The target is a response regulator receiver protein from Caldicellulosiruptor.

Target sequence: MKRIMIVDDSPMIHKLLKKEIEKLGHEVCYCATNGQEAVEKYFELKPDLIFMDVTMPVLEGDAAYNKICEKDKSCKVVFLTAIGDKELLNLSDTSNVVTIIKKPFKGEDIQNAINMAFGGQ

Starting nanobody, numbered sequentially along the chain: EVQLVESGGGVVQPGGSLRLSCAASGFTFRKYLLYWYRQAAGIERELIATINLRGGTYYVDSVKGRFTISRDNSENTMYLQMNSLRAEDTGLYYCARLDIRRLGPGYWGQGTLVTVSS

Backbone model:
């Protein structure tokens, strides 16, 4: 069992991800709605994996990733992104990126991302 | 500039094996997600395997158990070991690197051809 945090401003996305994560036998330890909340809760809760939405305002998502990554190199992040190439991100380091999921996603996408985060152990 | 060069393709009989290589230059190799894609004639490129910076791997169901993706960060090279090859594995195989600005595969090699003859 792993502890997973979700960062997305949509309650519908929280419900969808939580359903798939729990179906796979893992725990959703927190659902954050913005980047500032994510940074605070990350260091409080120390989740094993973060699903982080980049369809929120760009400065919040990539800034939150950068702040977490600078302080904790063991963090694991799966980004959720919209279809298309219009979003440009300013990530300082890709070392903590597990994989990327495009919205809309299926349960298989969540299973694959979790396997990439933990399955090589 | 980012460069990716695939090699190791060829003609092989069903049940045979091939090892593909992807030699990379122009970037810090160990810091990036890497991908193998393939393209059969008349079909869009399809993802077949992914390897992340920490060695985590993903395979599509059609190749799981037969293909192994790996990376050698000291040689800036990614590999695809293909065993138990089948006719449906025929196609042009591409390696790709994550484009961090678009969060997806963005830098591609030219491809190496794999033909599994029946």
């Amino acid at each position: 069992m792993k502890r997973i945090m979700i960062v997305d401003d949509s309650p519908m996305i929280h419900k969808l991800l939580k359903k798939e994560i729990e179906k796979l036998g893992h725990e959703v330890c927190y659902c954050a709605t913005n980047g500032q909340e994510a940074v605070e809760k990350y260091f409080e809760l120390k989740p094993d994996l973060i699903f982080m939405d980049v369809t929120m305002p760009v400065l919040e998502g990539d800034a939150a990733y950068n702040k977490i990554c600078e302080k904790d190199k063991s963090c694991k992040v799966v980004f959720l992104t919209a279809i298309g190439d219009k979003e440009l991100l300013n990530l300082s380091d890709t070392s903590n990126v597990v994989t990327i999921i495009k919205k809309p996603f299926k349960g298989e996408d969540i299973q694959n991302a979790i396997n990439m985060a933990f399955g090589g152990q | 500039e980012v460069q990716l060069v695939e090699s190791g393709g060829g003609v092989v009989q069903p049940g045979g094996s091939l090892r593909l290589s992807c030699a990379a230059s122009g970037f810090t190799f160990r810091k990036y997600l890497l991908y193998w894609y393939r393209q059969a004639a008349g079909i869009e490129r399809e993802l077949i395997a992914t390897i992340n910076l920490r060695g985590g791997t993903y395979y599509v169901d059609s190749v799981k158990g037969r293909f192994t993706i790996s990376r050698d960060n000291s040689e800036n090279t990614m590999y695809l070991q293909m065993n138990s090859l089948r006719a449906e594995d025929t196609g042009l195989y591409y390696c790709a690197r994550l484009d961090i600005r678009r969060l997806g595969p963005g830098y591609w090699g030219q491809g190496t051809l794999v033909t599994v003859s029946s």

All structures and binding changes here are computed rather than measured, and reflect how a structure prediction model rates each variant's interface.

Problem: Ile100 in the binder's CDR3 loop rests against target Thr94. What follows from changing isoleucine 100 to proline?

Solution: Predicted affinity is much higher, and this variant becomes the running best. Proline keeps the Thr94 contact, while binder Arg54 loses a hydrogen bond to the backbone of target Lys73. With no contact added, the gain may come from proline's ring holding the loop in a suitable shape.

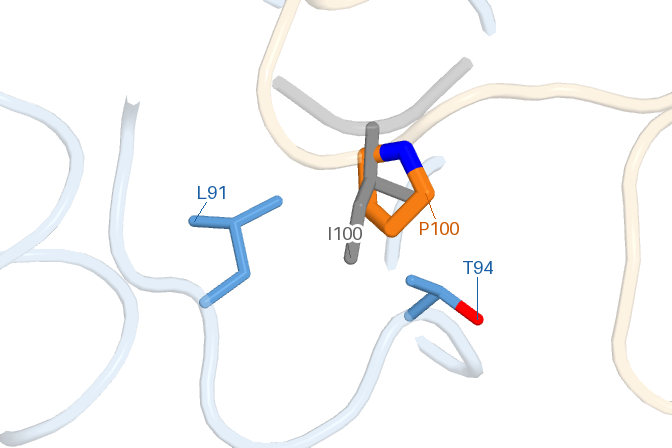
Isoleucine 100 to proline, with the old side chain in gray, the new one in orange, and target Leu91 and Thr94 in blue. The close-ups each come from a single predicted structure, whose polar contacts are dashed; a bond that most other predictions lack is treated as absent in the text.

Problem: In CDR1, binder Leu33 lies against target Val98. How does changing leucine 33 to valine affect binding?

Solution: The variant is a far poorer predicted binder. The model cannot place it reliably on the target, perhaps because valine is too short to maintain the hydrophobic contact.

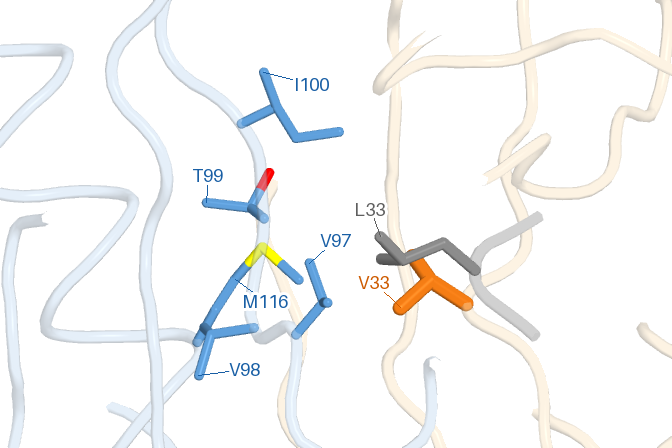
Leucine 33 to valine, near target Val97, Val98, Thr99, Ile100 and Met116.

Problem: Binder Lys31, also in CDR1, makes a backbone hydrogen bond to target Thr94. What is the effect of changing lysine 31 to aspartate?

Solution: This substitution is expected to hurt. The hydrogen bond survives, which points to the side chain as the cause. A negative charge may be unwelcome near a target loop that carries Asp93.

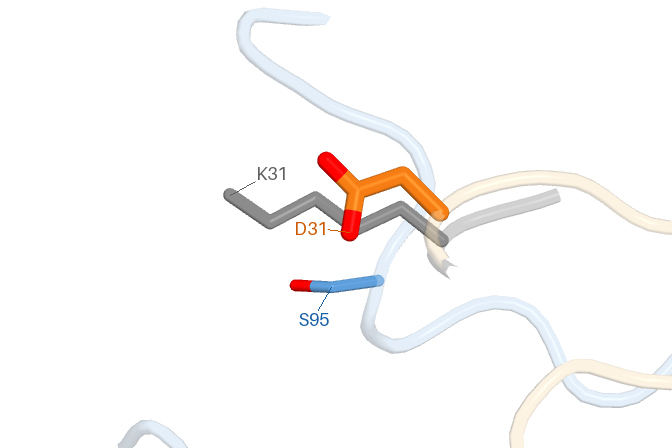
Lysine 31 to aspartate, beside target Ser95.

Problem: Arg101 in the binder's CDR3 touches target Leu88 and shares a backbone-to-backbone hydrogen bond with target Leu89. How does arginine 101 to tyrosine fare?

Solution: Predicted affinity is lower. Tyrosine keeps both interactions, so the contacts do not explain the drop. Arginine's charge or flexibility might matter beside this acidic stretch of the target.

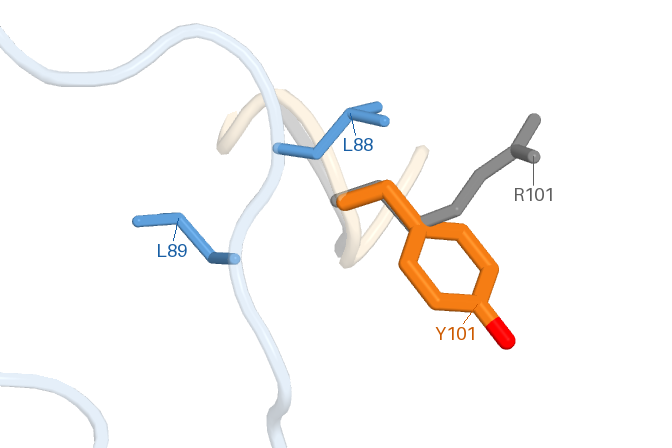
Arginine 101 to tyrosine, with target Leu88 and Leu89.

Problem: The running best still has Leu33 against target Val98. What happens on changing leucine 33 to phenylalanine?

Solution: The substitution is predicted to diminish binding sharply, and no dependable binding arrangement emerges. Since both the smaller valine and the larger phenylalanine do badly, the site probably needs leucine's size and shape as well as its hydrophobicity.

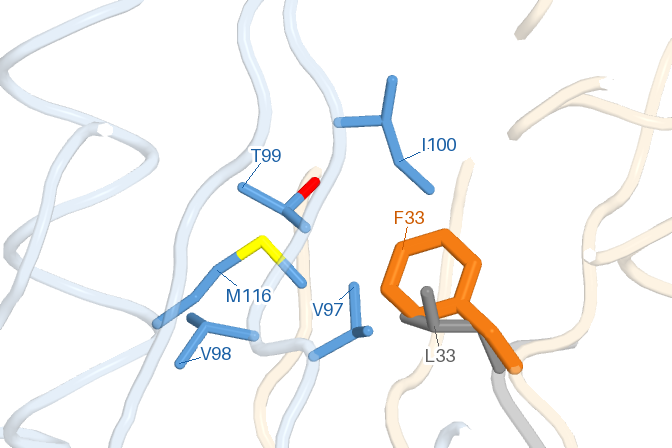
Leucine 33 to phenylalanine, near target Val97, Val98, Thr99, Ile100 and Met116.

Problem: Binder Leu103 in CDR3 nestles among target Phe79, Thr81, Leu89 and Ile100. What does changing leucine 103 to isoleucine do?

Solution: It is expected to hurt badly, and it leaves the model unsure where the binder sits. Isoleucine is the same size as leucine but branches closer to the backbone, which may spoil the fit in this largely hydrophobic patch.

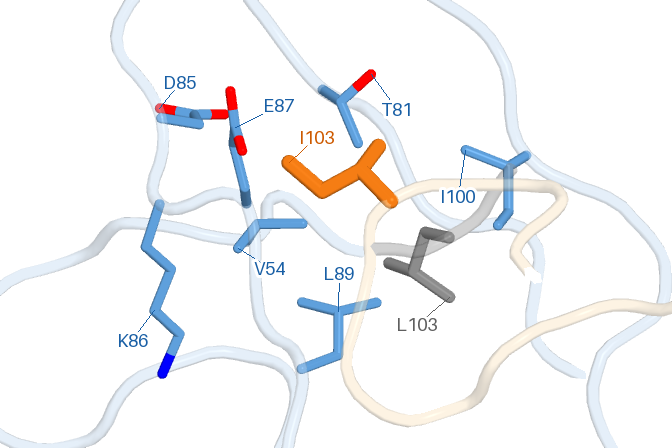
Leucine 103 to isoleucine, among target residues including Val54, Thr81, Leu89 and Ile100.

Problem: Pro100 of the running best contacts target Thr94. How does proline 100 to leucine compare?

Solution: Predicted affinity is much lower. Leucine touches target Leu91 as well as Thr94, binder Leu98 reaches target Ile100, and binder Leu103 reaches target Val54. However, the backbone hydrogen bond between binder Arg101 and target Leu89 disappears. The added packing apparently cannot make up for a shift in the loop's alignment.

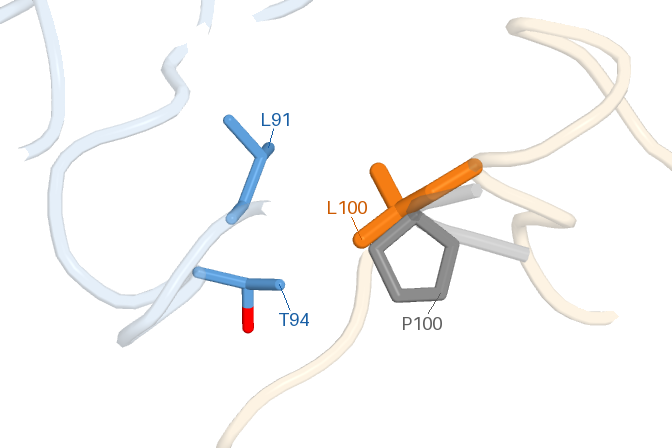
Proline 100 to leucine, with target Leu91 and Thr94.

Problem: In the running best, CDR3 residue Leu98 leans on target Thr94. What comes of changing leucine 98 to phenylalanine?

Solution: The result is a much poorer predicted binder. The ring touches target Thr94, Val97 and Ile100, while binder Tyr32 meets target Thr94 and binder Pro100 meets target Leu91. These gains do not account for the outcome, though the bulkier ring may strain the fit.

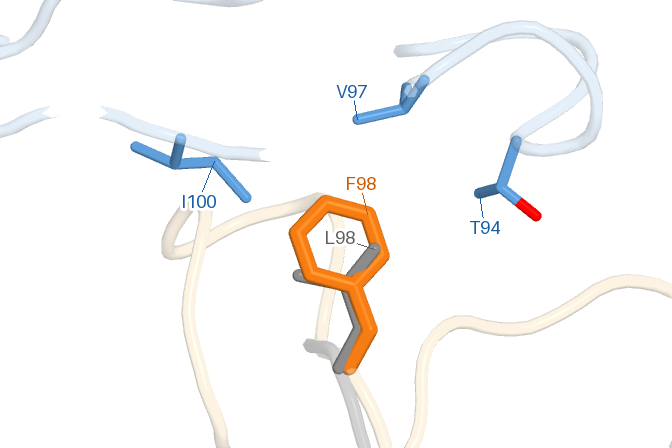
Leucine 98 to phenylalanine, with target Thr94, Val97 and Ile100.

Problem: Asn52 in the binder's CDR2 hydrogen bonds to the backbone of target Val98 and Met116, and also lies against Met116. What is predicted for asparagine 52 to isoleucine?

Solution: Binding is predicted to diminish greatly, and the model settles on no trustworthy complex. Isoleucine's side chain cannot form hydrogen bonds, so it probably leaves those target backbone groups without a partner.

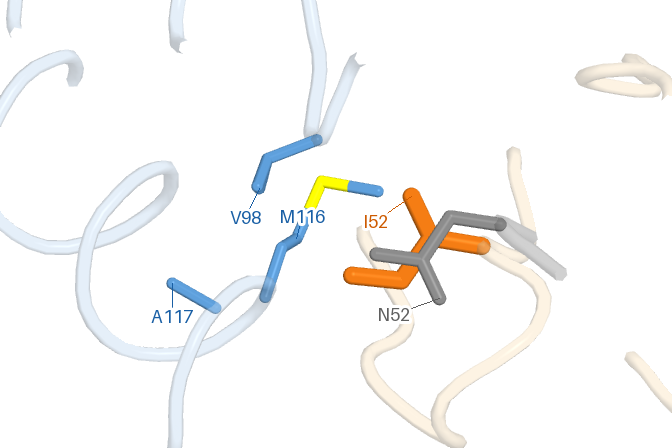
Asparagine 52 to isoleucine, overlaid on the earlier design's pose, with target Val98, Met116 and Ala117.

Problem: Binder Arg54 in CDR2 only grazes target Lys76 and Gln121. What is the effect of reversing its charge, with arginine 54 to aspartate?

Solution: Predicted affinity is about the same, and the running best stays as it is. Aspartate finds no lasting target contact, although binder Pro100 gains one with target Leu91. The arginine and its charge seem to contribute little.

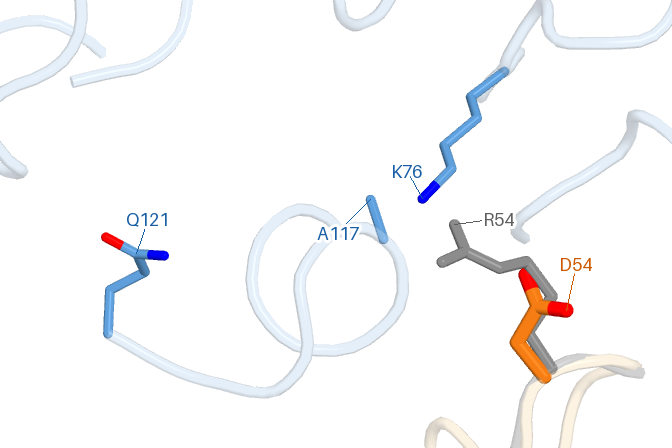
Arginine 54 to aspartate, with target Lys76, Ala117 and Gln121.

Problem: Binder Arg54 therefore remains in glancing contact with target Lys76 and Gln121. How does arginine 54 to phenylalanine fare?

Solution: This variant is a better predicted binder and becomes the running best, carrying Pro100 and Phe54. The ring settles against target Lys76, Asn96 and Val98. Binder Lys31 also gains a salt bridge to target Asp93, and binder Tyr32 and Pro100 pick up target Thr94 and Leu91, respectively. A flat nonpolar ring probably covers the valine and the lysine's hydrocarbon stem better than either charged residue does.

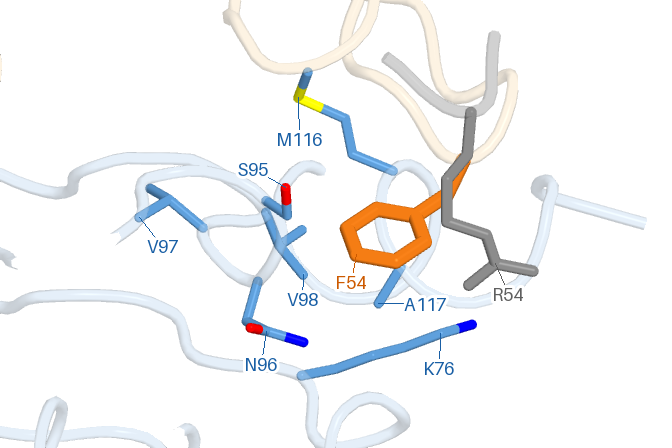
Arginine 54 to phenylalanine, among target residues including Lys76, Asn96 and Val98.

Problem: Binder Pro100 now touches target Leu91 and Thr94. What follows from changing proline 100 to phenylalanine?

Solution: The substitution is expected to hurt severely. Phenylalanine keeps those contacts and adds target Val97, while binder Leu98 shifts from target Thr94 to target Ile100. Binder Arg102 loses target Leu88, and binder Arg101 loses its backbone hydrogen bond to target Leu89. That bond also goes with leucine at position 100, suggesting that these side chains push CDR3 out of register. The starting isoleucine keeps the bond, so it is unlikely to be proline's whole advantage.

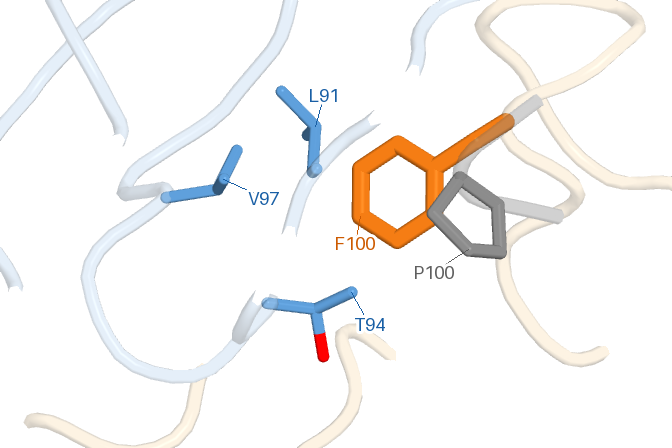
Proline 100 to phenylalanine, with target Leu91, Thr94 and Val97.

Problem: Thr57 in the binder's CDR2 just brushes target Met116. What does changing threonine 57 to isoleucine do?

Solution: Predicted affinity is far lower, and the binder's position becomes uncertain. So faint an original contact does not explain so large an effect.

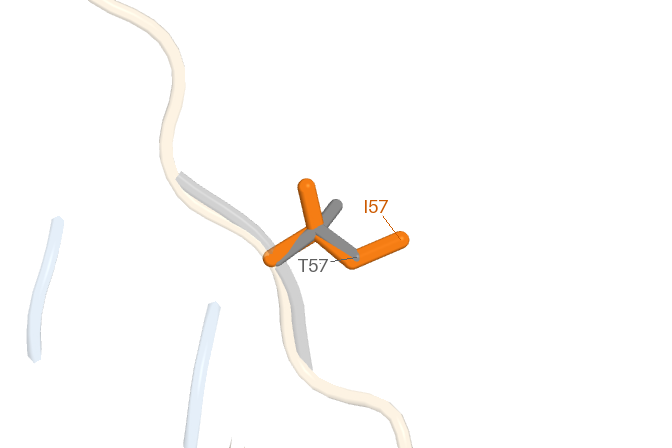
Threonine 57 to isoleucine, overlaid on the earlier design's pose, with no target residue near enough to draw.

Problem: Binder Leu53 in CDR2 sits against target Ser95. What happens on changing leucine 53 to proline?

Solution: The substitution is predicted to boost binding, and it joins Pro100 and Phe54 in the running best. Proline keeps the Ser95 contact. In neighboring CDR1, binder Lys31 gains packing against target Asp93 and a backbone-to-backbone hydrogen bond with target Ser95. The compact, rigid proline may steady CDR2 and let CDR1 draw closer to the target.

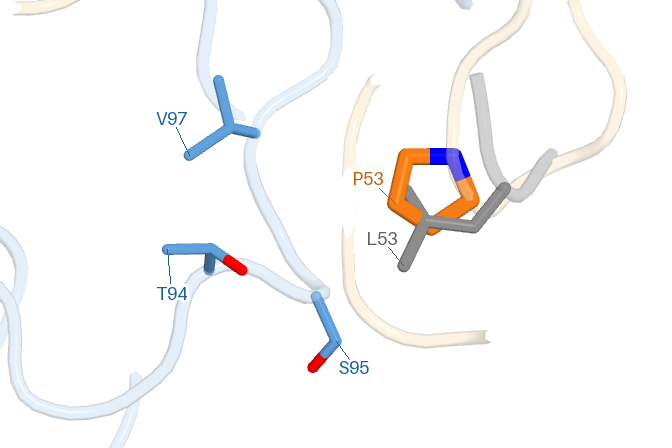
Leucine 53 to proline, with target Thr94, Ser95 and Val97.

Problem: With Pro53 in place, binder Thr57 still only skims target Met116. How does threonine 57 to isoleucine fare in this setting?

Solution: Predicted binding is essentially unchanged, so the running best keeps threonine. Isoleucine makes the same marginal contact with Met116. Only Pro53 separates this variant from the earlier one with isoleucine here, so a stiffer CDR2 may tolerate the substitution better, though the contrast could also reflect uncertainty in the model.

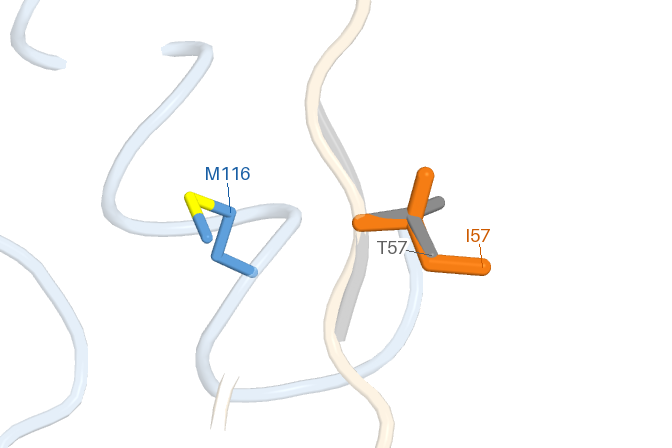
Threonine 57 to isoleucine, beside target Met116.

Problem: Binder Asn52 now lies against target Val98 and Met116 and hydrogen bonds to the backbone of each. What is the effect of asparagine 52 to arginine?

Solution: The variant is a far poorer predicted binder, with no reliable placement on the target. Arginine can donate hydrogen bonds but is probably too long for this space. Taken with the isoleucine result, this suggests that the position needs a side chain that is both short and polar.

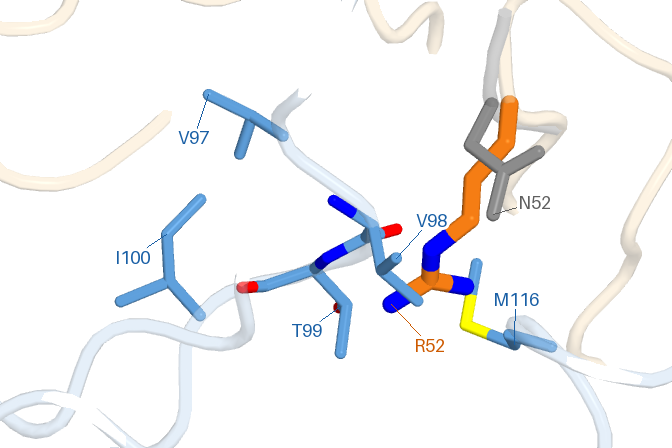
Asparagine 52 to arginine, overlaid on the earlier design's pose, with target Val97, Val98, Thr99, Ile100 and Met116.

The best design overall combines leucine 53 to proline, arginine 54 to phenylalanine and isoleucine 100 to proline. It is a far better predicted binder than the start, and its interface is modelled with confidence.

Final sequence: EVQLVESGGGVVQPGGSLRLSCAASGFTFRKYLLYWYRQAAGIERELIATINPFGGTYYVDSVKGRFTISRDNSENTMYLQMNSLRAEDTGLYYCARLDPRRLGPGYWGQGTLVTVSS

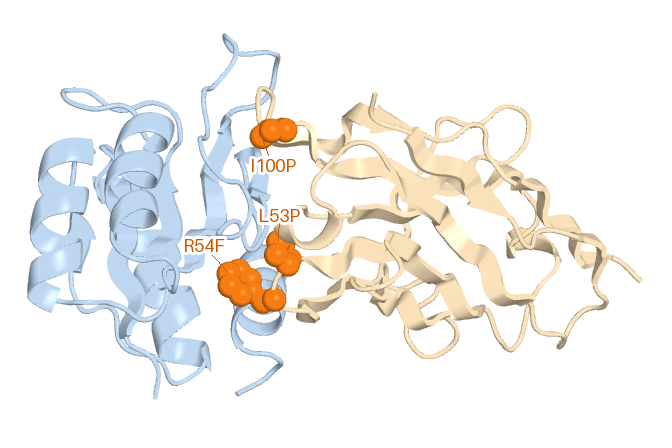
The whole final complex, with the target in pale blue, the binder in pale orange and the side chains that differ from the start as orange spheres.

The predictions favor a binder that meets this target's hydrophobic surface with closely fitting side chains. Binder Leu33 covers target Val98, binder Leu103 sits among target Phe79, Thr81, Leu89 and Ile100, and binder Leu98 rests on target Thr94. In CDR2, they favor the short, polar Asn52 for bonding to the backbone of target Val98 and Met116, and the aromatic Phe54 against target Lys76, Asn96 and Val98. Binder Thr50 and Tyr58 also contact target Met116, but no variant tests them.

Along the target loop from Leu88 to Ser95, the predictions favor proline at binder positions 53 and 100, probably because it helps align the binder's loops for backbone hydrogen bonds. They also prefer the positively charged Lys31, which pairs with target Asp93, over aspartate, and binder Arg101 over tyrosine.

By these predictions, a binder should avoid changes of size or branching at its leucines 33, 98 and 103, a hydrophobic or long replacement for Asn52, a negative charge at position 31, and bulky side chains at position 100, even where they add contacts.